# Side-chain replacements in a minibinder for a MobA/VirD2-like nuclease domain

The target was a MobA/VirD2-like nuclease domain-containing protein from Ruminococcus.

Target sequence: MAKVDVIRNTYGGLRYLRNALNYVTDERALNVWGYGVNPYDVNMAYNQMLATRQYFGKVSGNPLLHIVIAYDITVQDLATAARYGDFGARFFAERFQLLYCTHEKDFEYGHFHTHIIINAVSFVDGYMIQSGPEEMRAYCDYLETMIGQKCDFEFDNKATYNR

Starting binder sequence: MARPLSFAELLRHLKLMLLFAVAYKDDPEKSEHLKHAIKSFAREAKKAAKSEEDKEALRAMLEEFAGIFGDEEFKEELEEIVE

In silico complex, binder last:
């Protein structure tokens, strides 16, 4: 079973978005990619997300949605984890800029996992991303069909990269 | 079912980069990173293009990028992608 951690607790403001992007793309990050942003330059990706927010006048509220897909033990290689991570990221890419990467086993997760950092403001119309139980159930159902693992989600109120 | 990104979606992602191409055209390090991203998305968009209208839209977008940077090598690389 894959576990989807939905990280929604923020400290408010754009510093949180910058901190999240830098945290997930540290030395653990593998296969860094993105949609609607330059994946080769994390600071430029941040500024691209910021420009979208400024264009639509969304200067307050939650700056991001952070998704972690923690695969079960059946994912044994980086290529599989990266492919599944891209499937997970593409769900949001129609309407939202995002950057994602793969981490191997680390101090937070015992298996391969994908981090997805998503701009909360849509580049299509400026509407804010919805991540309630119905939306996250639909996401898990989508992910099950794409990766062949049963998926469930959990809301995580702890943000570790803004201590 | 899950669906792949369409040509229209990939072209829209390329359009989001135009503003930053103008802003960074004179910064050698930032423009190099951006050129890599543009080429990567252009290749994906070429694979997703199905009609002659799609191909012409992609070509027009890449010509705009080439005009912004004024880099002959980059222009040639973009032309190869759309051929």
């Amino acid at each position: 079973m894959a576990k989807v951690d939905v990280i929604r607790n923020t400290y408010g403001g754009l510093r949180y978005l910058r901190n999240a992007l830098n945290y997930v793309t540290d030395e653990r990050a593998l296969n860094v990619w993105g949609y609607g942003v330059n994946p080769y330059d994390v600071n430029m990706a941040y500024n691209q997300m910021l420009a979208t927010r400024q264009y639509f006048g969304k200067v307050s509220g939650n700056p991001l949605l952070h998704i972690v897909i923690a695969y079960d033990i059946t994912v044994q290689d980086l290529a599989t984890a990266a492919r599944y991570g891209d499937f997970g990221a593409r769900f949001f890419a129609e309407r939202f800029q995002l950057l994602y990467c793969t981490h191997e086993k680390d101090f937070e997760y015992g298996h391969f996992h994908t981090h997805i950092i998503i701009n909360a403001v849509s580049f299509v119309d400026g509407y804010m991303i919805q991540s309630g139980p119905e939306e996250m159930r639909a996401y898990c159902d989508y992910l099950e069909t794409m990766i062949g693992q049963k998926c469930d989600f959990e809301f995580d109120n702890k943000a570790t990269y803004n201590r | 079912m899950a669906r792949p990104l369409s040509f229209a979606e990939l072209l829209r992602h390329l359009k989001l980069m135009l503003l930053f191409a103008v802003a960074y055209k004179d910064d050698p390090e930032k423009s190099e990173h951006l050129k890599h991203a543009i080429k990567s998305f252009a290749r994906e968009a070429k694979k997703a293009a199905k009609s002659e209208e799609d191909k012409e839209a992609l070509r027009a977008m890449l010509e705009e990028f080439a005009g912004i940077f004024g880099d002959e090598e980059f222009k040639e690389e973009l032309e190869e992608i759309v051929e």

All structures and binding outcomes described here were computed, and none was measured.

1. The first design made the binder replacements A2P, in the N-terminal loop, and H13T, in helix 1. The starting sequence, which served as the reference, could not be placed reliably on the target, so neither old residue had assignable contacts. Predicted binding was reduced. The variant's placement was also uncertain, leaving no structural explanation.

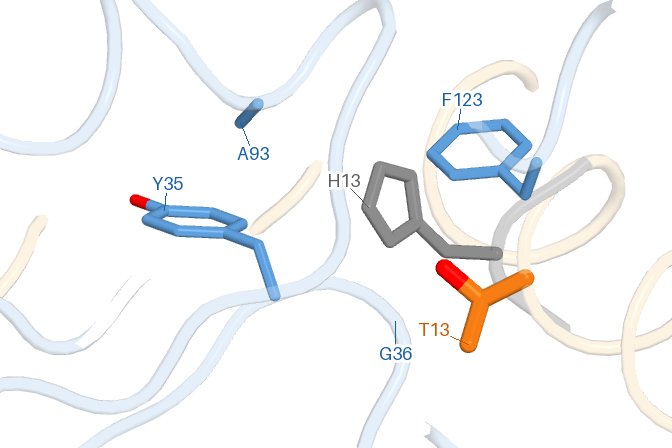
Binder replacement H13T, with the old side chain gray, the new one orange, and target Y35, G36, A93 and F123 blue. Throughout, dashed lines are the polar contacts of just the one model drawn; the text counts only contacts that most of the models share.

2. L16V shortened a leucine in binder helix 1 whose partners were likewise undefined. Predicted affinity was lower, and the starting sequence remained the reference. No dependable binding mode emerged, although valine's shorter reach or weaker preference for helices may have mattered.

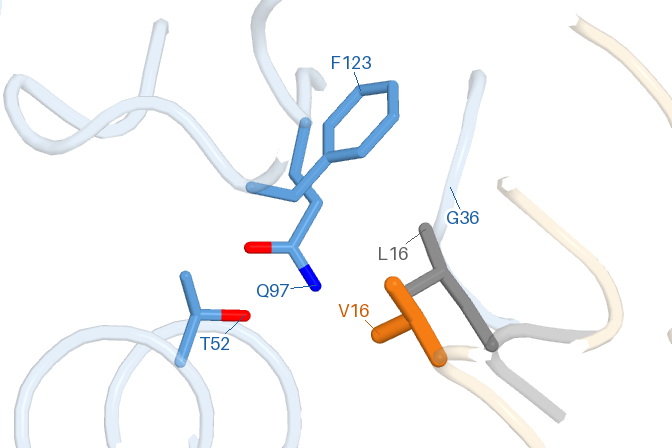
Binder replacement L16V with target G36, T52, Q97 and F123.

3. P4E in the binder's loop was combined with F20A in helix 1, again with no earlier contacts to consult. Predicted binding was greatly improved, and this design became the reference. The binder now took a defined position, with E4 forming a salt bridge to target R90 and A20 resting against target Q48. The added charge pair or relief of crowding at position 20 could have helped, but their shares could not be separated.

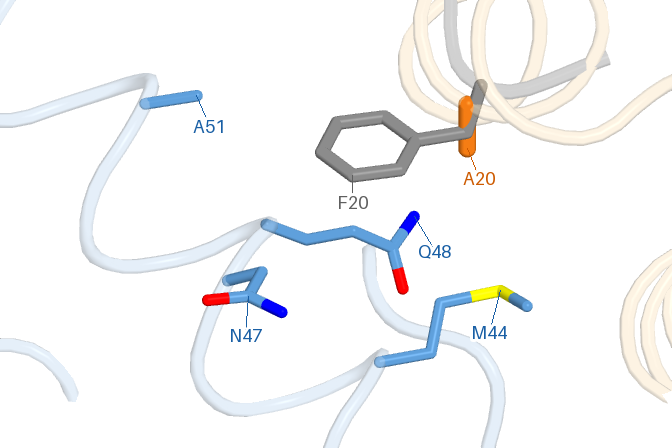
Binder replacement F20A with target M44, N47, Q48 and A51.

4. The next design paired Y24L in helix 1 with L34K in helix 2. Binder Y24 had touched target M44 and hydrogen-bonded to N47, while binder L34 had lain against target N38 and M44. The pair was predicted to be severely damaging and was dropped. The binder no longer had a reliable placement, possibly because it lost the tyrosine's interactions or gained a charge beside a nonpolar methionine.

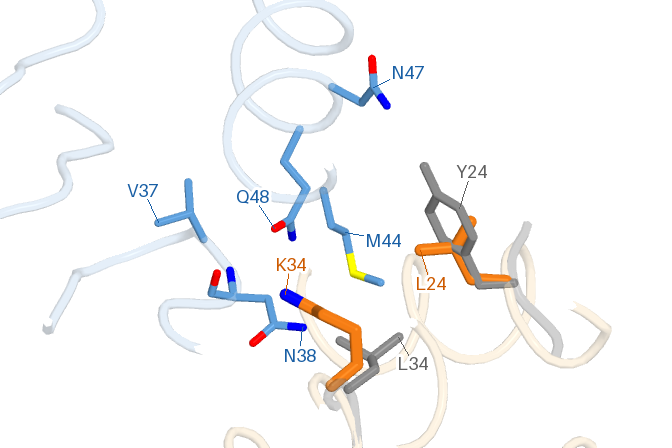
Binder replacements L34K and Y24L, laid onto the earlier design's pose, with target V37, N38, M44, N47 and Q48.

5. L19I and H33K were introduced together. Binder L19, in helix 1, had lacked a consistent partner, and H33, in helix 2, had contacted and hydrogen-bonded to target D41. Predicted affinity was higher, so both replacements entered the reference. The binder shifted, bringing I19 against target A51 and Y55 and its K33 against target M44. Binder E9 took over from E4 as the salt-bridge partner of target R90, while binder R3 lost its links to target R90 and E94. Binder H13 and Y24 gained hydrogen bonds to the target backbone at V37 and N47, respectively. Better nonpolar packing and these new bonds probably outweighed the losses, though neither replacement could be credited alone.

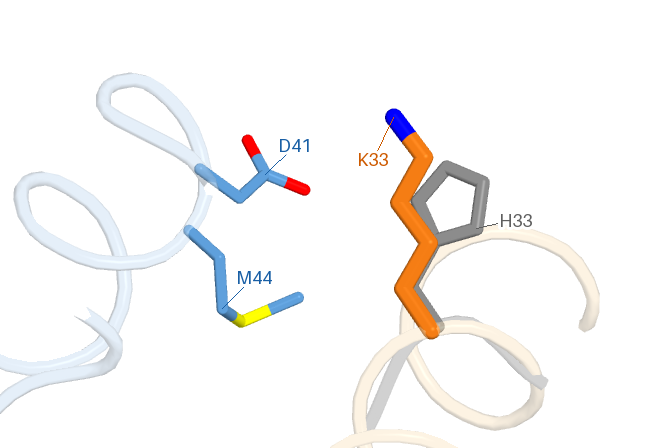
Binder replacement H33K with target D41 and M44, the old binder laid onto the new pose.

6. M1F placed an aromatic ring at the binder's N-terminus, where methionine had made no lasting contact. It was predicted to be advantageous and was carried forward in the reference. F1 settled against target W33 and Y40. Binder A2 also reached W33 and made a backbone hydrogen bond to Y40, and binder A37 met target M44. Packing among aromatic rings plausibly anchored an otherwise loose end.

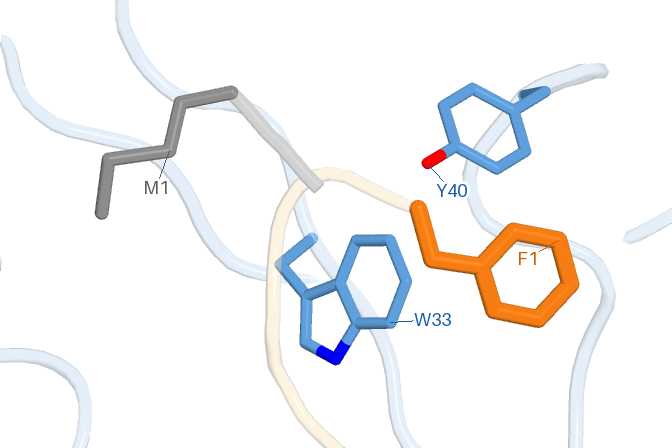
Binder replacement M1F with target W33 and Y40, the old binder superimposed on the new pose.

7. A20S and L34T added a hydroxyl group to each of the binder's first two helices. A20 had only grazed target Q48 and A51, and L34 had rested on target M44. Predicted binding was sharply reduced, and the reference stood. In a shifted arrangement, both new residues hydrogen-bonded to target N38, S20 touched target M44, and binder F1 left target W33 and Y40. The polar groups may have favored another placement at the expense of the terminal anchor.

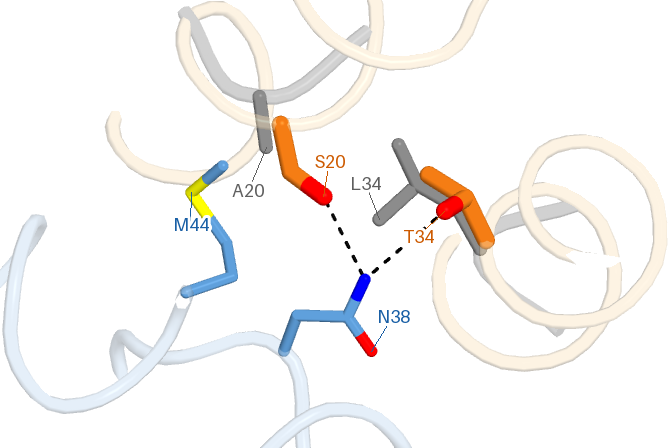
Binder replacements A20S and L34T with target N38 and M44, the old binder laid onto the new pose.

8. I19F enlarged the binder side chain that lay against target A51 and Y55. Predicted affinity was lower, so isoleucine stayed. The ring kept both partners and added target T52, F56 and F123. However, binder F1 and A2 lost target W33, and binder H13 lost its hydrogen bond to the backbone of target G36. Wider local contact apparently came at the cost of fit elsewhere.

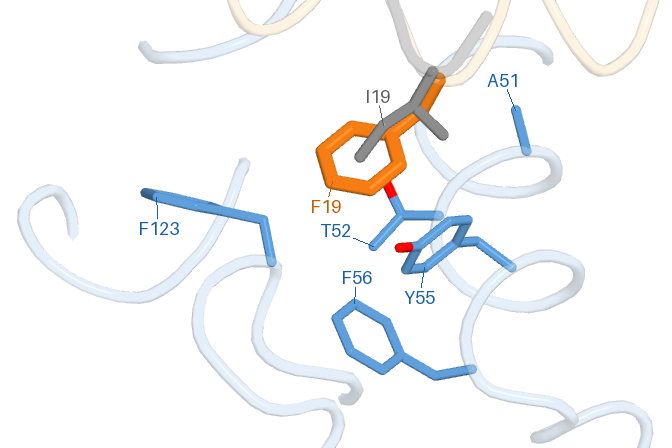
Binder replacement I19F with target A51, T52, Y55, F56 and F123.

9. A23V added bulk in helix 1, where the binder's alanine had just brushed target A51. This was predicted to be highly damaging and was not kept. V23 contacted target A51, Q54 and Y55, but binder F1 and R12 parted from target W33 and F123, respectively. The branched side chain may have wedged the helix out of its preferred seating.

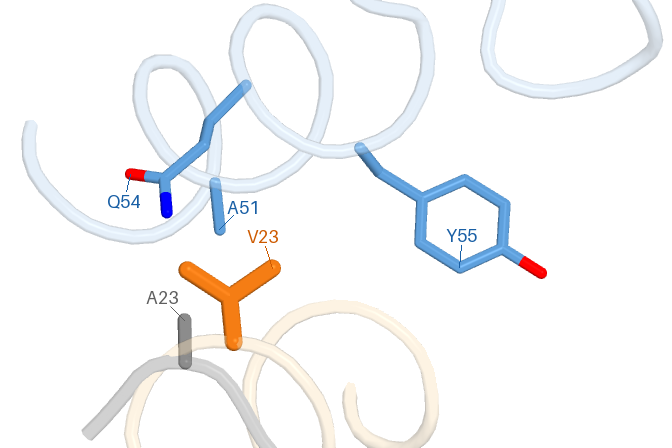
Binder replacement A23V with target A51, Q54 and Y55.

10. A20S was next made alone, at the binder alanine that lightly touched target Q48 and A51. Predicted affinity was much lower than for the reference. Serine made the same faint contacts, yet binder F1 lost target W33 and Y40, and binder A2 lost W33. The local contacts did not explain so large an effect, although shielding a hydroxyl from water without giving it a partner could have been costly.

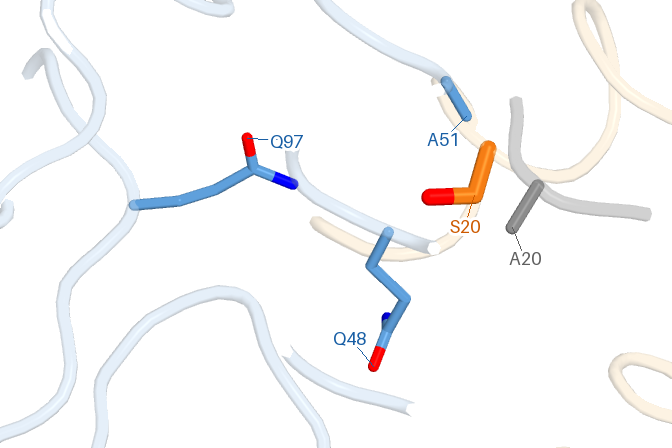
Binder replacement A20S with target Q48, A51 and Q97.

11. L34T was also made alone, removing the binder leucine that lay on target M44. Predicted binding was strongly reduced, and leucine was retained. T34 hydrogen-bonded to target N38 as the binder shifted. Binder R3 gained a salt bridge to target E94, but binder F1 lost both aromatic partners. A small polar residue seemed a poor substitute for nonpolar packing on methionine. Either replacement from design 7 was thus enough for a large predicted loss.

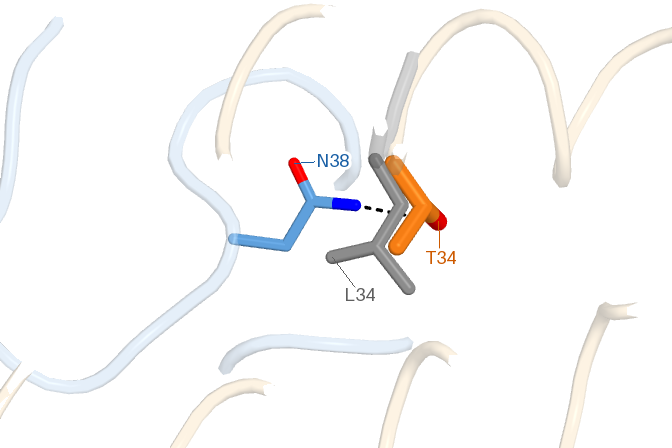
Binder replacement L34T with target N38, the old binder superimposed on the new pose.

12. M17F in helix 1 was combined with A37S in helix 2. Binder M17 had made marginal contact with target Q48, and binder A37 had sat against target M44. The design had much lower predicted affinity and was set aside. F17 packed against target Q48 and S37 hydrogen-bonded to target N38, while binder Y24 lost target A51. Either the larger ring or the exchange of a nonpolar contact for a polar one could have been responsible.

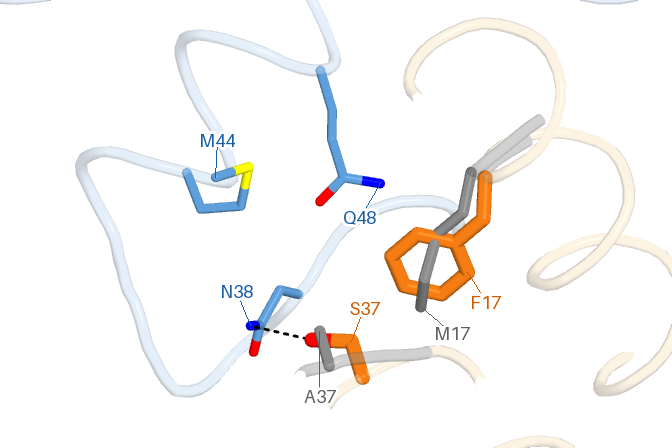
Binder replacements A37S and M17F with target N38, M44 and Q48.

13. H13Q was paired with I19L. Binder H13 had lain on target Y35 and G36 and hydrogen-bonded to the backbone of G36 and V37, while binder I19 had touched target A51 and Y55. Predicted binding was greatly reduced, and neither replacement was kept. Q13 preserved the G36 contact and V37 bond but lost the Y35 contact and G36 bond. Binder L19 met target T52 and Y55. Glutamine appeared to reproduce only part of the histidine ring's role, but the altered branching at position 19 may also have contributed.

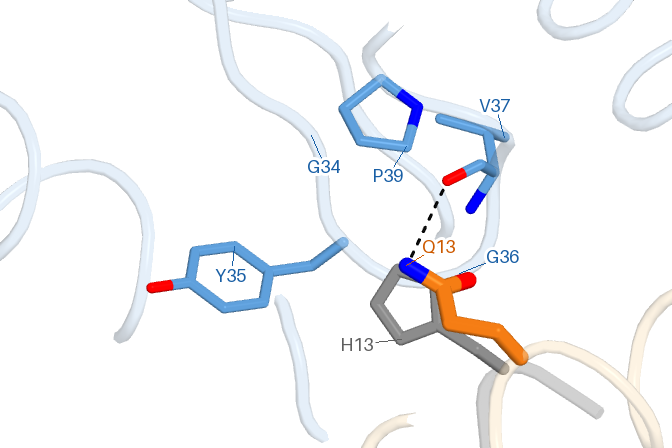
Binder replacement H13Q with target G34, Y35, G36, V37 and P39.

14. R3A trimmed a binder loop arginine that had leaned on target W33 and hydrogen-bonded to target Y100. The replacement was predicted to be damaging, and arginine stayed. Alanine still touched W33 but could not supply the side-chain bond. Binder F1 moved from target W33 and Y40 to D86, and binder A2 lost its bond to Y40, suggesting that arginine had helped hold the loop in register.

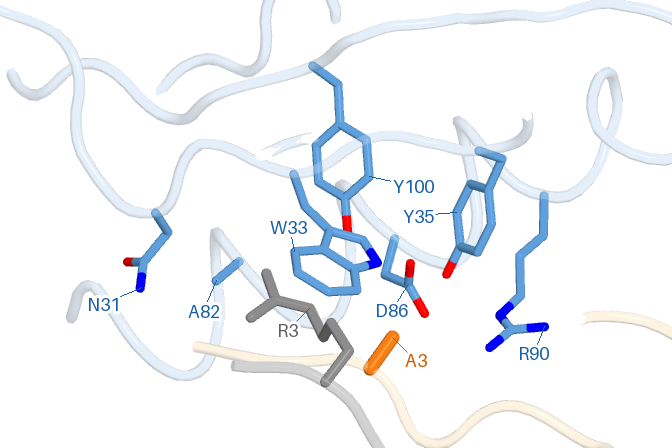
Binder replacement R3A with target residues including W33, D86, R90 and Y100.

15. A20W put a large indole where the binder's alanine had skimmed target Q48 and A51. Predicted affinity was far lower, leaving the reference in place. W20 lay against Q48 and the binder shifted, gaining contacts with target Q97, F123 and Y55 while its F1 lost target W33 and Y40. Together with the serine result, this suggested that position 20 needed to be both small and nonpolar.

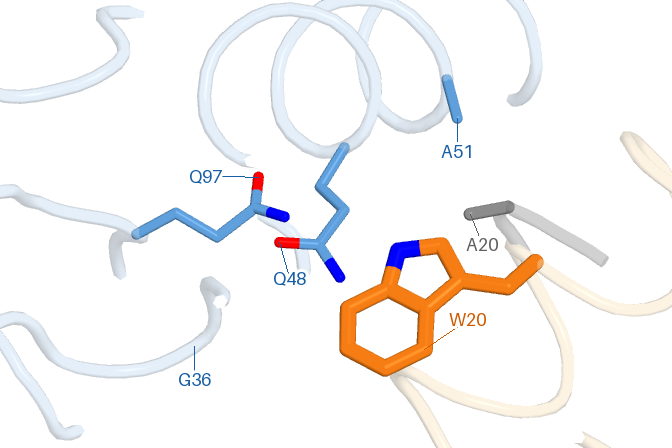
Binder replacement A20W with target G36, Q48, A51 and Q97.

16. Y24L was now made by itself. In the reference, binder Y24 contacted target N47 and A51 and hydrogen-bonded to the N47 backbone. The change was predicted to be severely damaging and was discarded. As in design 4, no reliable binding mode remained. Leucine offered neither a flat ring nor a hydroxyl, which together had probably helped locate helix 1.

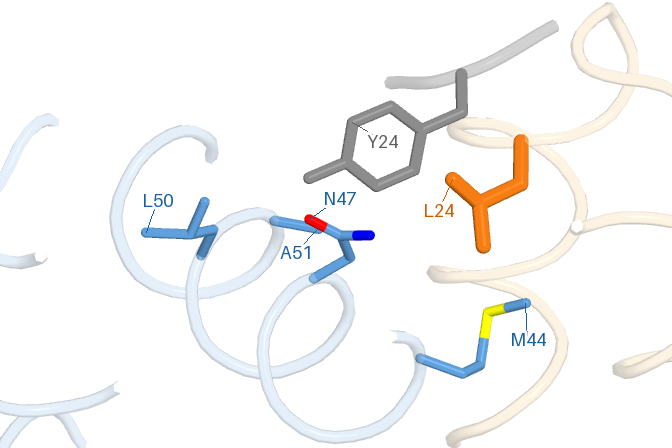
Binder replacement Y24L with target M44, N47, L50 and A51.

17. Y24F was combined with F41L. The first removed the hydroxyl from the binder tyrosine bonded to target N47, and the second changed a helix 2 ring that had rested on target P39. Predicted binding was markedly reduced, and the reference was retained. F24 touched target M44 and N47 without a hydrogen bond, and L41 found no regular partner. Binder K33 gained a salt bridge to target D41, but binder F1 left its aromatic site. Loss of the hydrogen bond, the ring–proline packing or both could have accounted for the result.

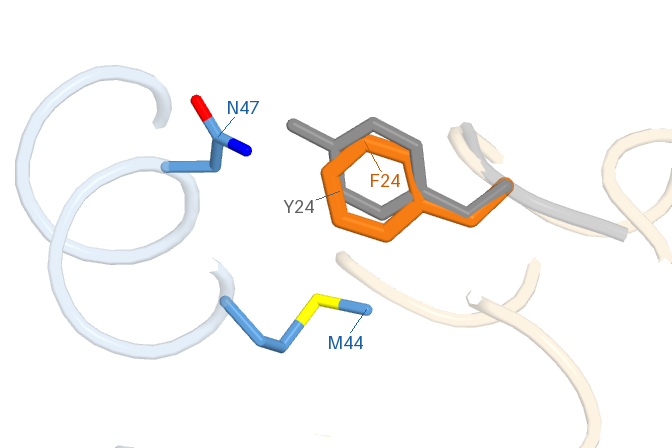
Binder replacement Y24F with target M44 and N47, the old binder laid onto the new pose.

18. A37K introduced a long, charged side chain where the binder's alanine had met target M44. Predicted affinity was much lower, and alanine was kept. The binder adopted a different pose in which K37 had no persistent target contact. Lysine was probably too large or too polar for this close approach to methionine.

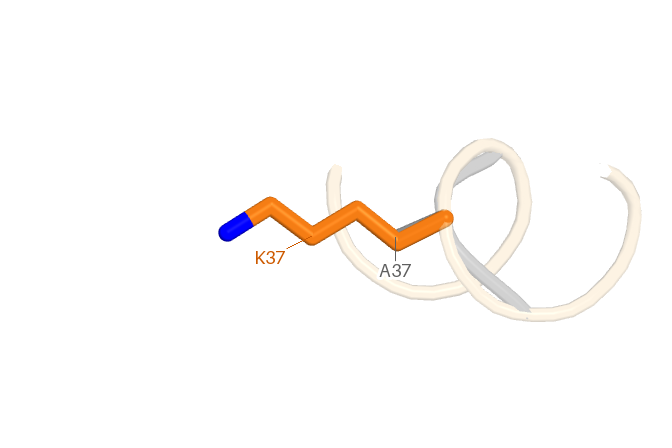
Binder replacement A37K, the old binder laid onto the new pose, with no target residue near enough to be drawn.

The best design overall was design 6, which carried M1F, P4E, L19I, F20A and H33K. Its predicted binding was greatly improved over the start, and its interface was modelled with confidence.

Final binder sequence: FARELSFAELLRHLKLMLIAAVAYKDDPEKSEKLKHAIKSFAREAKKAAKSEEDKEALRAMLEEFAGIFGDEEFKEELEEIVE

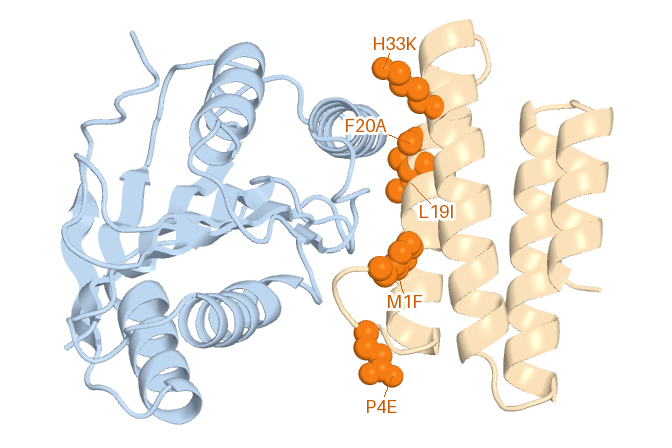
The whole final complex, with the target pale blue, the binder pale orange and the side chains that differ from the start as orange spheres.

The predictions favored a binder that engaged the target with its N-terminal loop and first two helices at once. In the loop, they favored an aromatic F1 against target W33 and Y40, and an arginine at position 3 able to reach target Y100. Binder A2 and L5 completed the packing around W33.

In helix 1, the favored residues were isoleucine at 19 against target A51 and Y55, small nonpolar alanines at 20 and 23, and a tyrosine at 24 that both packed and hydrogen-bonded at target N47. Binder H13 bonded to the target backbone at G36 and V37, binder E9 paired with target R90, and binder R12 and L16 covered target F123, although none of these was changed alone in the final interface. In helix 2, the predictions favored nonpolar L34 and A37 against target M44 and, on evidence from a paired replacement only, aromatic F41 against target P39.

The predictions disfavored added bulk at binder positions 19, 20 and 23, polar or charged groups at 20, 34 and 37, and removal of R3 or Y24. New local contacts repeatedly failed to improve predicted binding when the binder's F1 was displaced from target W33, so the favored side chains were those that fitted their own site while leaving the rest of the interface seated.